Target, a group 2 family glycosyltransferase from Lacticaseibacillus: MAETPLITVVVPTYNLGHYFDDSLASIQAQTYANYEVYLIDDASTDGTAKRVDAAASDERYHVIHFDTHRGVSVARNYGLDRAKGEFVTFVDGDDQLEPDFLSTIADGIAQGPADVITVGYNWGRWFESARAHGNGWQRVSKRAMFDAVRARGDAIGGYVWNKAFRVALLRENKIRYDESLALAEDLLFTTEAVVASDNFWFNPAVMYQKINRPGSTIHSATGEMRRTEQQVRRHMDELGRGL

Starting nanobody: EVQLLESGGGLVQAGDSLRLSCAASGRTSSIVLMGWFRQAPGKEREFVAAIYRLSGVTYYADSVKGRFTISRDNAKNTVYLQMNSLKPEDTAIYYCAAPSPNDIEIFDENNPKLYWGQGTQVTVSS

The predicted pose of the binder on its target:
């Protein structure tokens, strides 16, 4: 039953500057101890590579440097392929975790059969002084989970960074990030995971702080990227047929 | 775009209740989250409560938890703030807010832009 399952944390990094320092510190400050981290430097050119190396003294931390910039999906798949944890979570290297992020995930795993664990997040300081109102953990049906993943900006949302996925489920169903996608790779990954899963737990408690920084890739989406996202969303609807 | 119109403010005595309403109009199909902020004289605008349209998940500032209840009527694109056990320190202009559809759709990371209503005054006398 409930014990201390190993959790794999996959952290892609690329030219993150000082944002990486705060992110790393938040991972190191976790109250849960039984985790491993893959810190994957995607050929940074701004000194981030050296910042990543500073973590190597802890044997739980695996530092990898790509020799060329390959993209976030390649980095995430690299860590996923090597994950030894029962569950894996994908944390962006410029965001910050609350101290109980991993312990909350472990508590979610202990609720019962679990395939995907979701926690709450804060984006843009909307909920700086807020607490979720409710009983904490909620069992979520597959249909409700699919709808919430598809909904833009929902409390669950289609994001990977506020979720932990059972590694065996991902591997049995050959679920990986599509390395050819310029946008919406996380949405597709999450949707495929949900369609393959039966057991979903959600705690709206804010455990993940999404950090807004100037010049991030996401706010500069082109018309071609929008068309890619629309194609992914049409595919998601096909995957969700019959739920 | 989205327009937000608050109503229900007024002057009441400590211990009284008020119910605020915020009606959304315009491009409302993309509204995922609605909520309330307040600004007392000489203070910064502060978060009060929020509710997600689809999931119904609610958030409250610690200062109002247990006294205020946020709810929604999705058919009317309206959220309500039931304010019970009002205190003089609840005196403020109450603003309805919703995130910009562009920030939600594209995940604009430069601080989600909020649409704001004009505000409704709540005054709680002792």
């Amino acid at each position: 039953m409930a014990e201390t399952p190993l959790i794999t944390v996959v952290v892609p990094t690329y030219n993150l500057g000082h944002y990486f320092d705060d992110s790393l510190a938040s991972i190191q400050a976790q109250t849960y101890a039984n985790y491993e981290v893959y810190l994957i430097d995607d050929a940074s050119t701004d000194g981030t590579a050296k910042r990543v190396d500073a973590a190597a003294s802890d044997e739980r931390y695996h530092v990898i440097h790509f020799d060329t910039h390959r993209g976030v999906s390649v980095a995430r798949n690299y860590g996923l392929d090597r994950a030894k944890g029962e569950f894996v979570t994908f944390v962006d290297g410029d965001d910050q975790l609350e101290p109980d992020f991993l312990s909350t995930i472990a508590d979610g795993i202990a609720q019962g059969p679990a395939d995907v664990i979701t926690v709450g997040y804060n984006w843009g300081r909307w909920f700086e002084s807020a607490r979720a109102h409710g009983n904490g953990w909620q069992r979520v049906s597959k249909r409700a989970m699919f709808d919430a993943v598809r909904a833009r900006g929902d409390a669950i949302g289609g994001y990977v960074w506020n979720k932990a996925f059972r590694v065996a489920l991902l591997r049995e169903n050959k679920i990986r990030y599509d390395e050819s996608l310029a946008l919406a790779e996380d949405l597709l990954f999450t949707t495929e995971a949900v369609v393959a899963s039966d057991n979903f737990w959600f705690n709206p408690a804010v455990m993940y702080q999404k950090i807004n920084r100037p010049g991030s890739t996401i706010h500069s989406a082109t018309g071609e990227m929008r068309r890619t996202e629309q194609q992914v969303r049409r595919h998601m609807d096909e995957l969700g047929r019959g739920l | 775009e989205v327009q937000l119109l608050e109503s229900g403010g007024g002057l009441v005595q400590a211990g009284d209740s008020l119910r605020l309403s915020c009606a959304a109009s315009g491009r409302t199909s993309s509204i995922v989250l609605m909520g309330w902020f307040r600004q007392a004289p000489g203070k910064e605008r502060e978060f009060v409560a929020a509710i997600y349209r689809l999931s119904g998940v609610t958030y409250y500032a610690d200062s109002v938890k247990g006294r205020f209840t946020i709810s929604r009527d999705n058919a009317k694109n309206t959220v309500y703030l039931q304010m019970n056990s009002l205190k003089p320190e609840d005196t403020a202009i109450y603003y309805c807010a919703a995130p910009s559809p562009n920030d939600i759709e594209i995940f604009d990371e430069n601080n989600p832009k909020l649409y704001w209503g004009q505000g409704t005054q709540v005054t709680v006398s002792s």

The site was mostly loops. Target Trp126 and Phe127 lay against the binder's framework and CDRs, target Asp154, Ala155, Phe202 and Pro204 met CDR2, and target Trp123, Arg152 and Asn212 met CDR3. Numbering is sequential along each chain, not an antibody scheme. All structures and binding outcomes here were predicted, not measured.

## Trial 1: D108F+N110S

In CDR3, Asp108 had no steady contact and Asn110 grazed target Asn212, Arg213 and Pro214. The predicted interaction was essentially unaffected, and the parent (the best design so far) stayed. Phe108 reached target Leu183, but the pose shifted and a backbone hydrogen bond to target Arg131 disappeared, perhaps offsetting that gain.

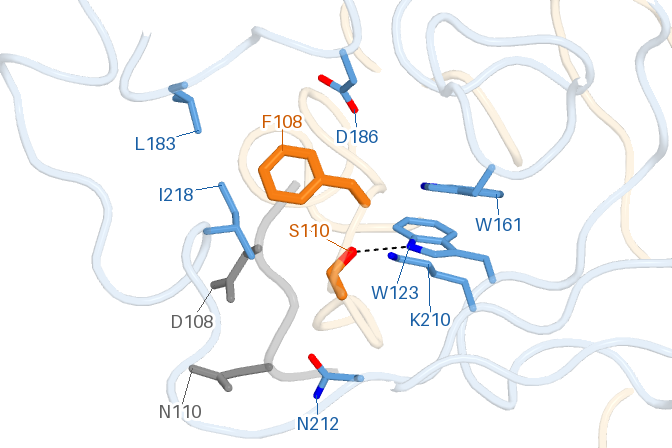
D108F+N110S near target Trp123, Leu183 and Asn212, with old side chains gray (overlaid on the new pose), new ones orange and target residues blue. Here and below, any dashes link polar atoms that lie close in one sampled model; the discussion ignores those that don't recur across predictions.

## Trial 2: V57M+F107T

Val57 in CDR2 packed against target Ala155, Phe202 and Pro204, and Phe107 in CDR3 against target Trp123. The variant was predicted to bind less avidly than the parent and was dropped. Met57 kept only Pro204, and Thr107 merely brushed target Ile218, so either loss of hydrophobic packing could have been responsible.

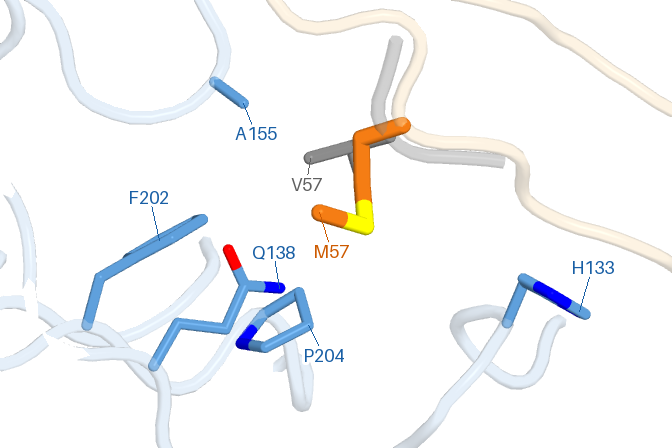
V57M with target Ala155, Phe202 and Pro204.

## Trial 3: L54V+F107L

Leu54 in CDR2 skimmed target Asp147, Ala148, Ala151 and Asp154, while Phe107 rested on target Trp123. Computed binding increased, and both edits were carried forward. Val54 settled against Asp147 and Ala151, binder Ser55 gained hydrogen bonds to Asp154, and Leu107 formed a backbone hydrogen bond with target His219. The shorter valine may have seated CDR2 better, though neither edit was isolated.

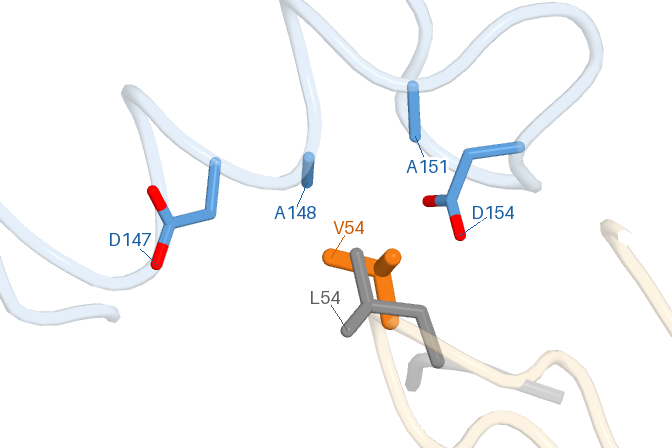
L54V with target Asp147, Ala148, Ala151 and Asp154.

## Trial 4: Y52N+V57F+T58G+P99T

In CDR2, Tyr52 lay on target Asp154 and Ala155, Val57 on target Ala155 and Phe202, and Thr58 grazed target His133. Pro99 in CDR3 touched target Trp126. Expected binding was far weaker than the parent's, and the edits were discarded. No reliable pose emerged, leaving no contacts to show which edit mattered.

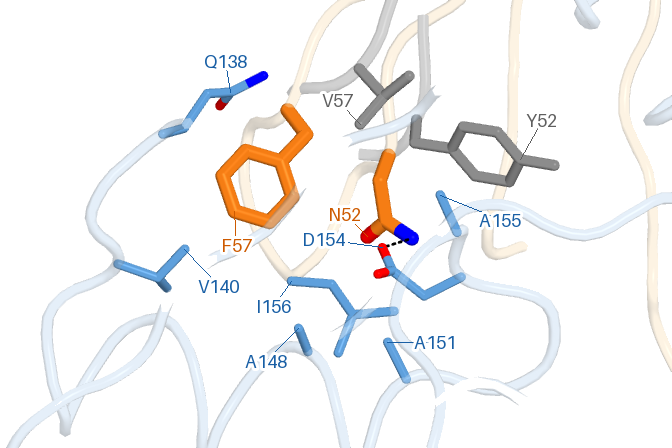
V57F+Y52N near target Ala151, Asp154 and Ala155.

## Trial 5: V54Y+L114V

Val54 sat against target Asp147 and Ala151, and Leu114 in CDR3 against target Trp126. Modelled binding trailed that of the parent, which stayed. Tyr54 added target Ala148, but Val114 hardly reached Trp126, and binder Leu107 lost its hydrogen bond. Thinner cover of the tryptophan was a plausible cause.

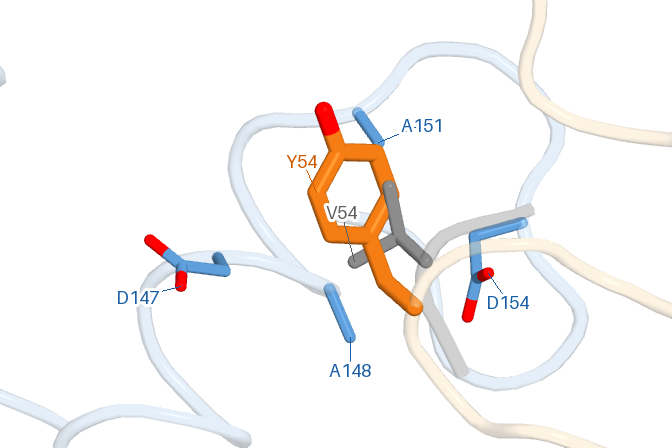
V54Y with target Asp147, Ala148 and Ala151.

## Trial 6: I104G+L107Y

In CDR3, Ile104 brushed target Arg125 and Arg152, and Leu107's backbone bonded to target His219. With these edits, predicted affinity was about unchanged, and neither was kept. In a shifted pose, Gly104 made no steady contact and Tyr107 lay against Arg152, apparently an even trade.

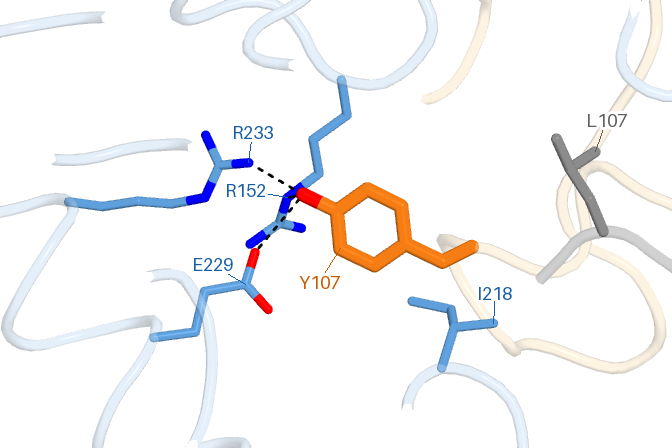
L107Y near target Arg152 and Ile218, with the old binder overlaid on the new pose.

## Trial 7: Y52N+V54L

Tyr52 covered target Asp154 and Ala155, and Val54 met target Asp147 and Ala151. The predicted interaction suffered badly, with no dependable pose, and the parent stayed. Leu54 had been tolerated in the starting design, and both Y52N variants had lost their pose. Suspicion therefore fell on asparagine, which lacks tyrosine's broad packing surface.

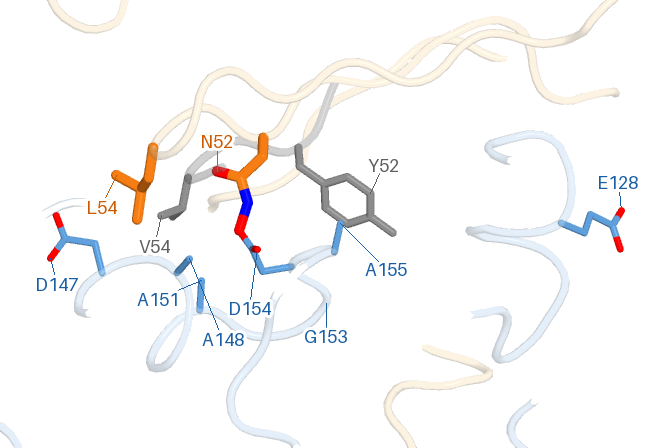
Y52N+V54L near target Asp147, Ala151, Asp154 and Ala155.

## Trial 8: V57L+E105M

Val57 contacted target Ala155 and Phe202, while Glu105 in CDR3 grazed target Arg152, Gly153 and Ile218. The variant was predicted to bind much less avidly, could not be placed confidently, and was dropped. Every larger residue tried at 57 had accompanied a decline, suggesting limited room, but removing an acid near Arg152 could also have mattered.

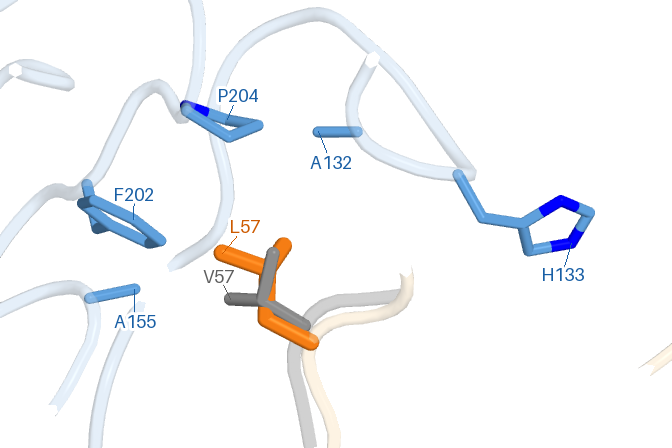
V57L with target Ala155, Phe202 and Pro204.

## Trial 9: S55R+L114F

Ser55 in CDR2 hydrogen-bonded to target Asp154, and Leu114 packed against target Trp126. Computed binding showed no real change, so the parent stayed. Arg55 formed a salt bridge with Asp154 and touched target Ile156, while Phe114 still covered Trp126. Binder Val54 lost its packing, possibly cancelling the benefit of the charge pair.

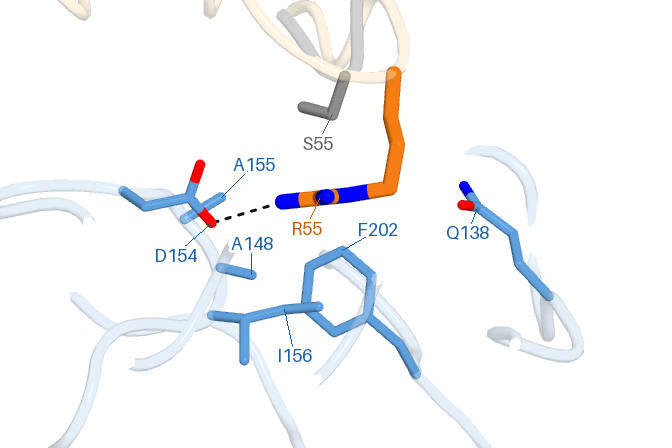
S55R with target Asp154 and Ile156, with the old binder overlaid on the new pose.

## Trial 10: Y59F+I104V

Tyr59 in CDR2 lay against target Phe127 and Ala132, and Ile104 skimmed target Arg125 and Arg152. Expected binding was on par with the parent's, and neither edit was kept. Phe59 held both contacts and added target Ala130 and Arg131, while Val104 remained peripheral. The ring at 59 seemed to matter more than its hydroxyl.

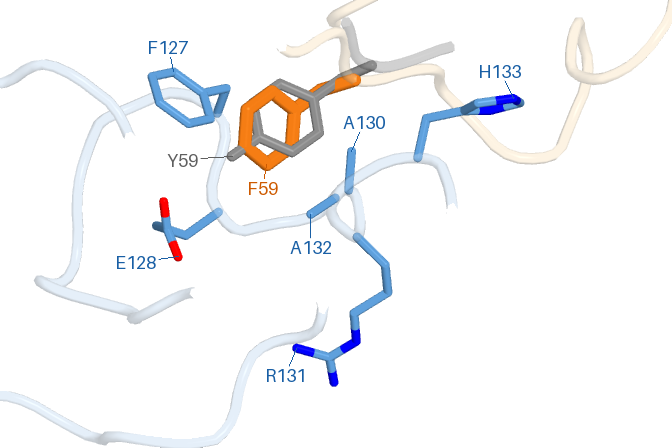
Y59F with target Phe127, Ala130, Arg131 and Ala132.

## Trial 11: L33Y+S55D

Leu33 in CDR1 packed against target Trp126 and Phe127, and Ser55 bonded to target Asp154. Modelled binding fell far behind that of the parent, which stayed. No trustworthy pose was found. Asp55 could have repelled Asp154, or Tyr33 could have crowded the two rings.

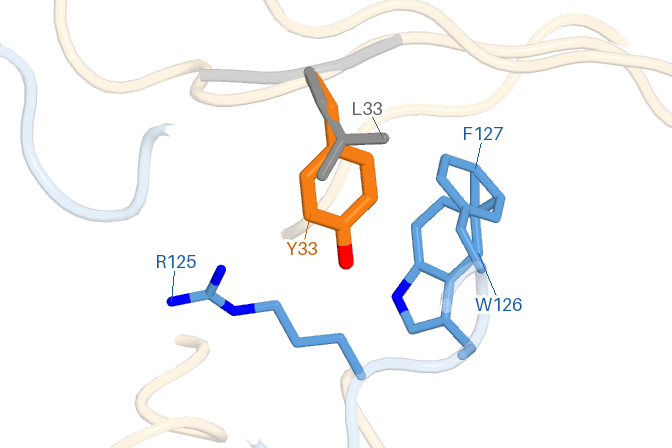
L33Y near target Trp126 and Phe127, with the variant overlaid on the earlier design's pose.

## Trial 12: L33K+E109G

Leu33 touched target Trp126 and Phe127, while Glu109 in CDR3 had no steady partner in this parent. With these edits, predicted affinity was higher, and the variant became the parent. Lys33 kept both contacts, Gly109 brushed target His219, and binder Leu107 traded its hydrogen bond for packing on target Ala221. Lysine's hydrocarbon stem can lie along aromatic rings, and glycine may have freed the loop, but the contacts did not clearly explain the gain.

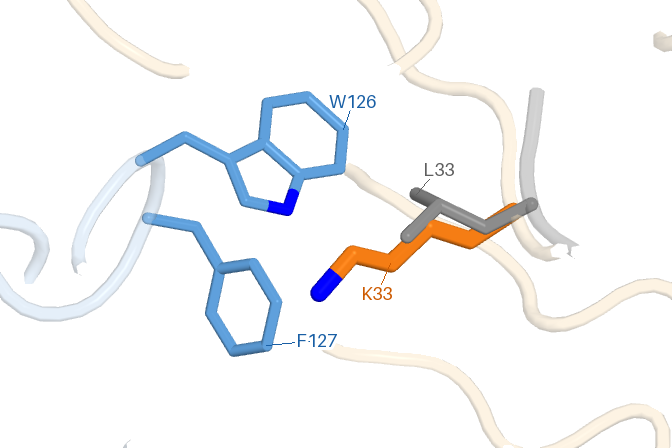
L33K with target Trp126 and Phe127.

## Trial 13: P101D+I106F

In CDR3, Pro101 made no lasting contact and Ile106 grazed target Ile218. The modelled interaction was about the same, and the parent stayed. Asp101 found no partner and Phe106 only skimmed target Arg152 and Ile218, so the ring probably buried little surface.

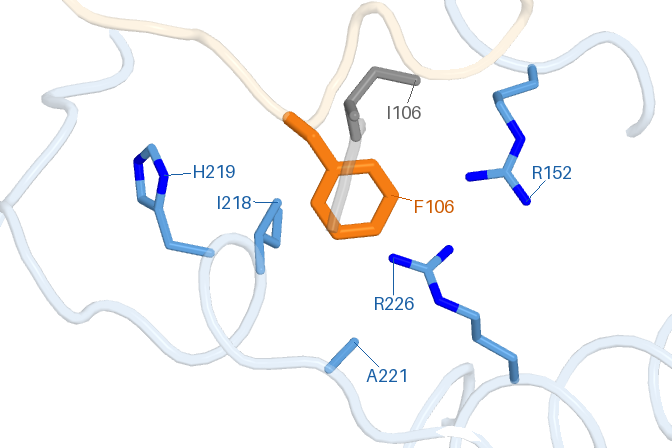
I106F near target Arg152 and Ile218.

## Trial 14: K33S+P99L+I106F+N110L

Lys33 lay on target Trp126 and Phe127, Pro99 touched Trp126, Ile106 grazed target Ile218, and Asn110 had no steady contact. The variant was predicted to bind more avidly, and all four edits were carried forward. Ser33 hydrogen-bonded to Trp126, while Leu99 packed against both it and target Arg125. Phe106 now reached target Leu183, and Leu110 met target Asn212. Closer enclosure of the tryptophan and broader CDR3 packing probably helped. I106F had brought no gain in trial 13, so any contribution seemed to depend on the accompanying edits.

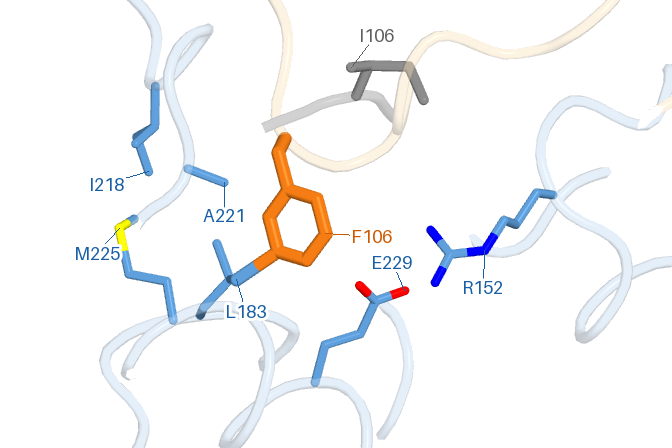
I106F with target Leu183 and Ile218, with the old binder overlaid on the new pose.

## Trial 15: Y59D+D108F

Tyr59 packed against target Phe127, Ala132 and Pro204 and hydrogen-bonded to Pro204's backbone. Asp108 brushed target Trp123. Computed binding decreased sharply, and both edits were dropped. In a shifted pose, Asp59 held only Ala132, and binder Phe37 and Ala50 left target Trp126, although Phe108 reached target Ile218 and Met225. Since D108F had been tolerated in trial 1, replacing the ring at 59 with a small acid was the likelier cause.

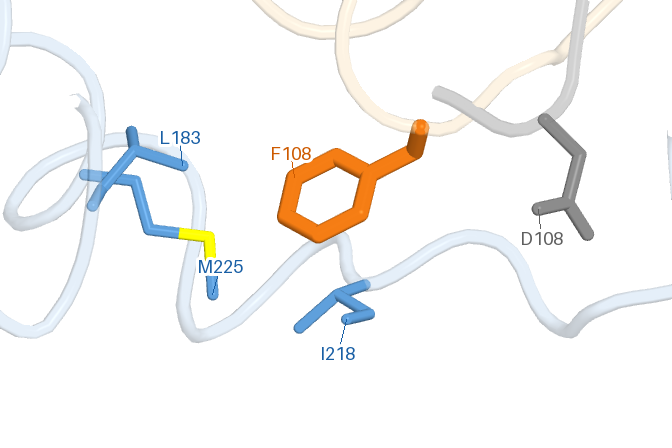
D108F with target Leu183, Ile218 and Met225, with the old binder overlaid on the new pose.

## Trial 16: G35Y+L110Q

Gly35 in CDR1 grazed target Trp126, and Leu110 rested on target Asn212. Expected binding was weaker than that of the parent, which stayed. Tyr35 reached target Phe127, but binder Ala50, Ala97 and Leu99 lost their packing on Trp126, and Gln110 only brushed Asn212. The new ring may have taken space the tryptophan needed.

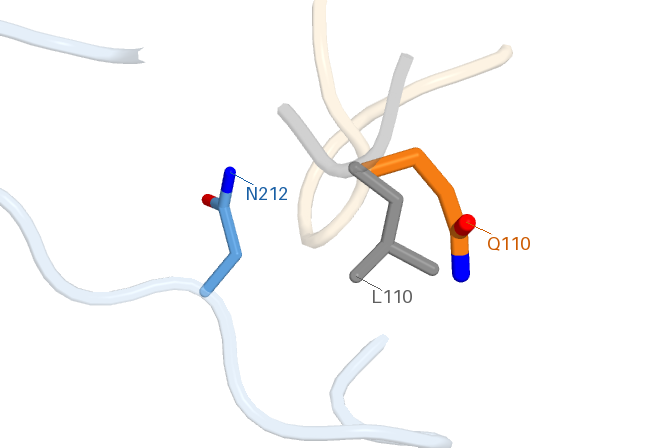
L110Q with target Asn212.

## Trial 17: F106W+L114G

Phe106 packed against target Leu183, and Leu114 against target Trp126. Predicted binding trailed the parent's by a wide margin, and the edits were discarded. Trp106 lost Leu183 and Gly114 scarcely touched Trp126, although binder Trp116 now met it. As in trial 5, shrinking residue 114 may have uncovered the tryptophan, but the larger ring at 106 could have shared the blame.

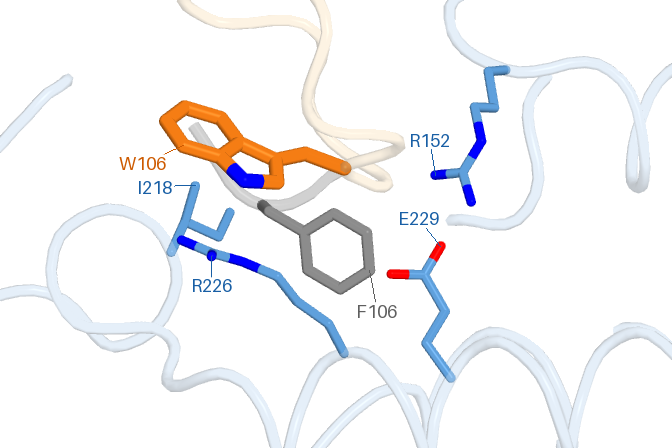
F106W near target Arg152, Ile218, Arg226 and Glu229, with the old binder overlaid on the new pose.

## The final design

The best design came from trial 14 and carried L33S+L54V+P99L+I106F+F107L+E109G+N110L. Its interface was modelled confidently, and its predicted binding was far better than the start's.

Final sequence: EVQLLESGGGLVQAGDSLRLSCAASGRTSSIVSMGWFRQAPGKEREFVAAIYRVSGVTYYADSVKGRFTISRDNAKNTVYLQMNSLKPEDTAIYYCAALSPNDIEFLDGLNPKLYWGQGTQVTVSS

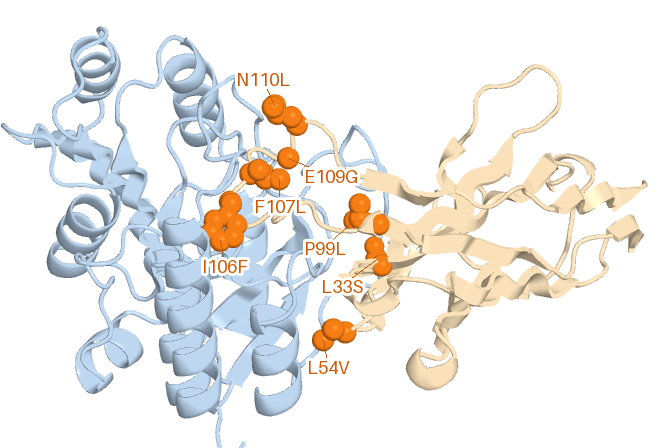
The final complex, with the target pale blue, the binder pale orange and side chains differing from the start as orange spheres.

## What the target wants

The predictions favored enclosing target Trp126 with binder Phe37, Ala50, Ala97, Leu99 and a sizeable hydrophobe at 114 (leucine or phenylalanine). Serine at binder 33 added a hydrogen bond, and glycine at 35 appeared to leave room.

In CDR2, they favored tyrosine at 52 over target Asp154 and Ala155, compact valines at 54 and 57, serine at 55 bonding to Asp154, and an aromatic ring at 59 against target Phe127. In CDR3, the best model placed Phe106 on target Leu183 and Leu110 on target Asn212, while binder Asp103 and Glu105 formed salt bridges with target Arg226 and Arg233.

The predictions argued against asparagine at binder 52, acids at 55 or 59, tyrosine at 33 or 35, larger residues at 57, tryptophan at 106 and small residues at 114. Every trial combined edits, so these preferences remained inferences.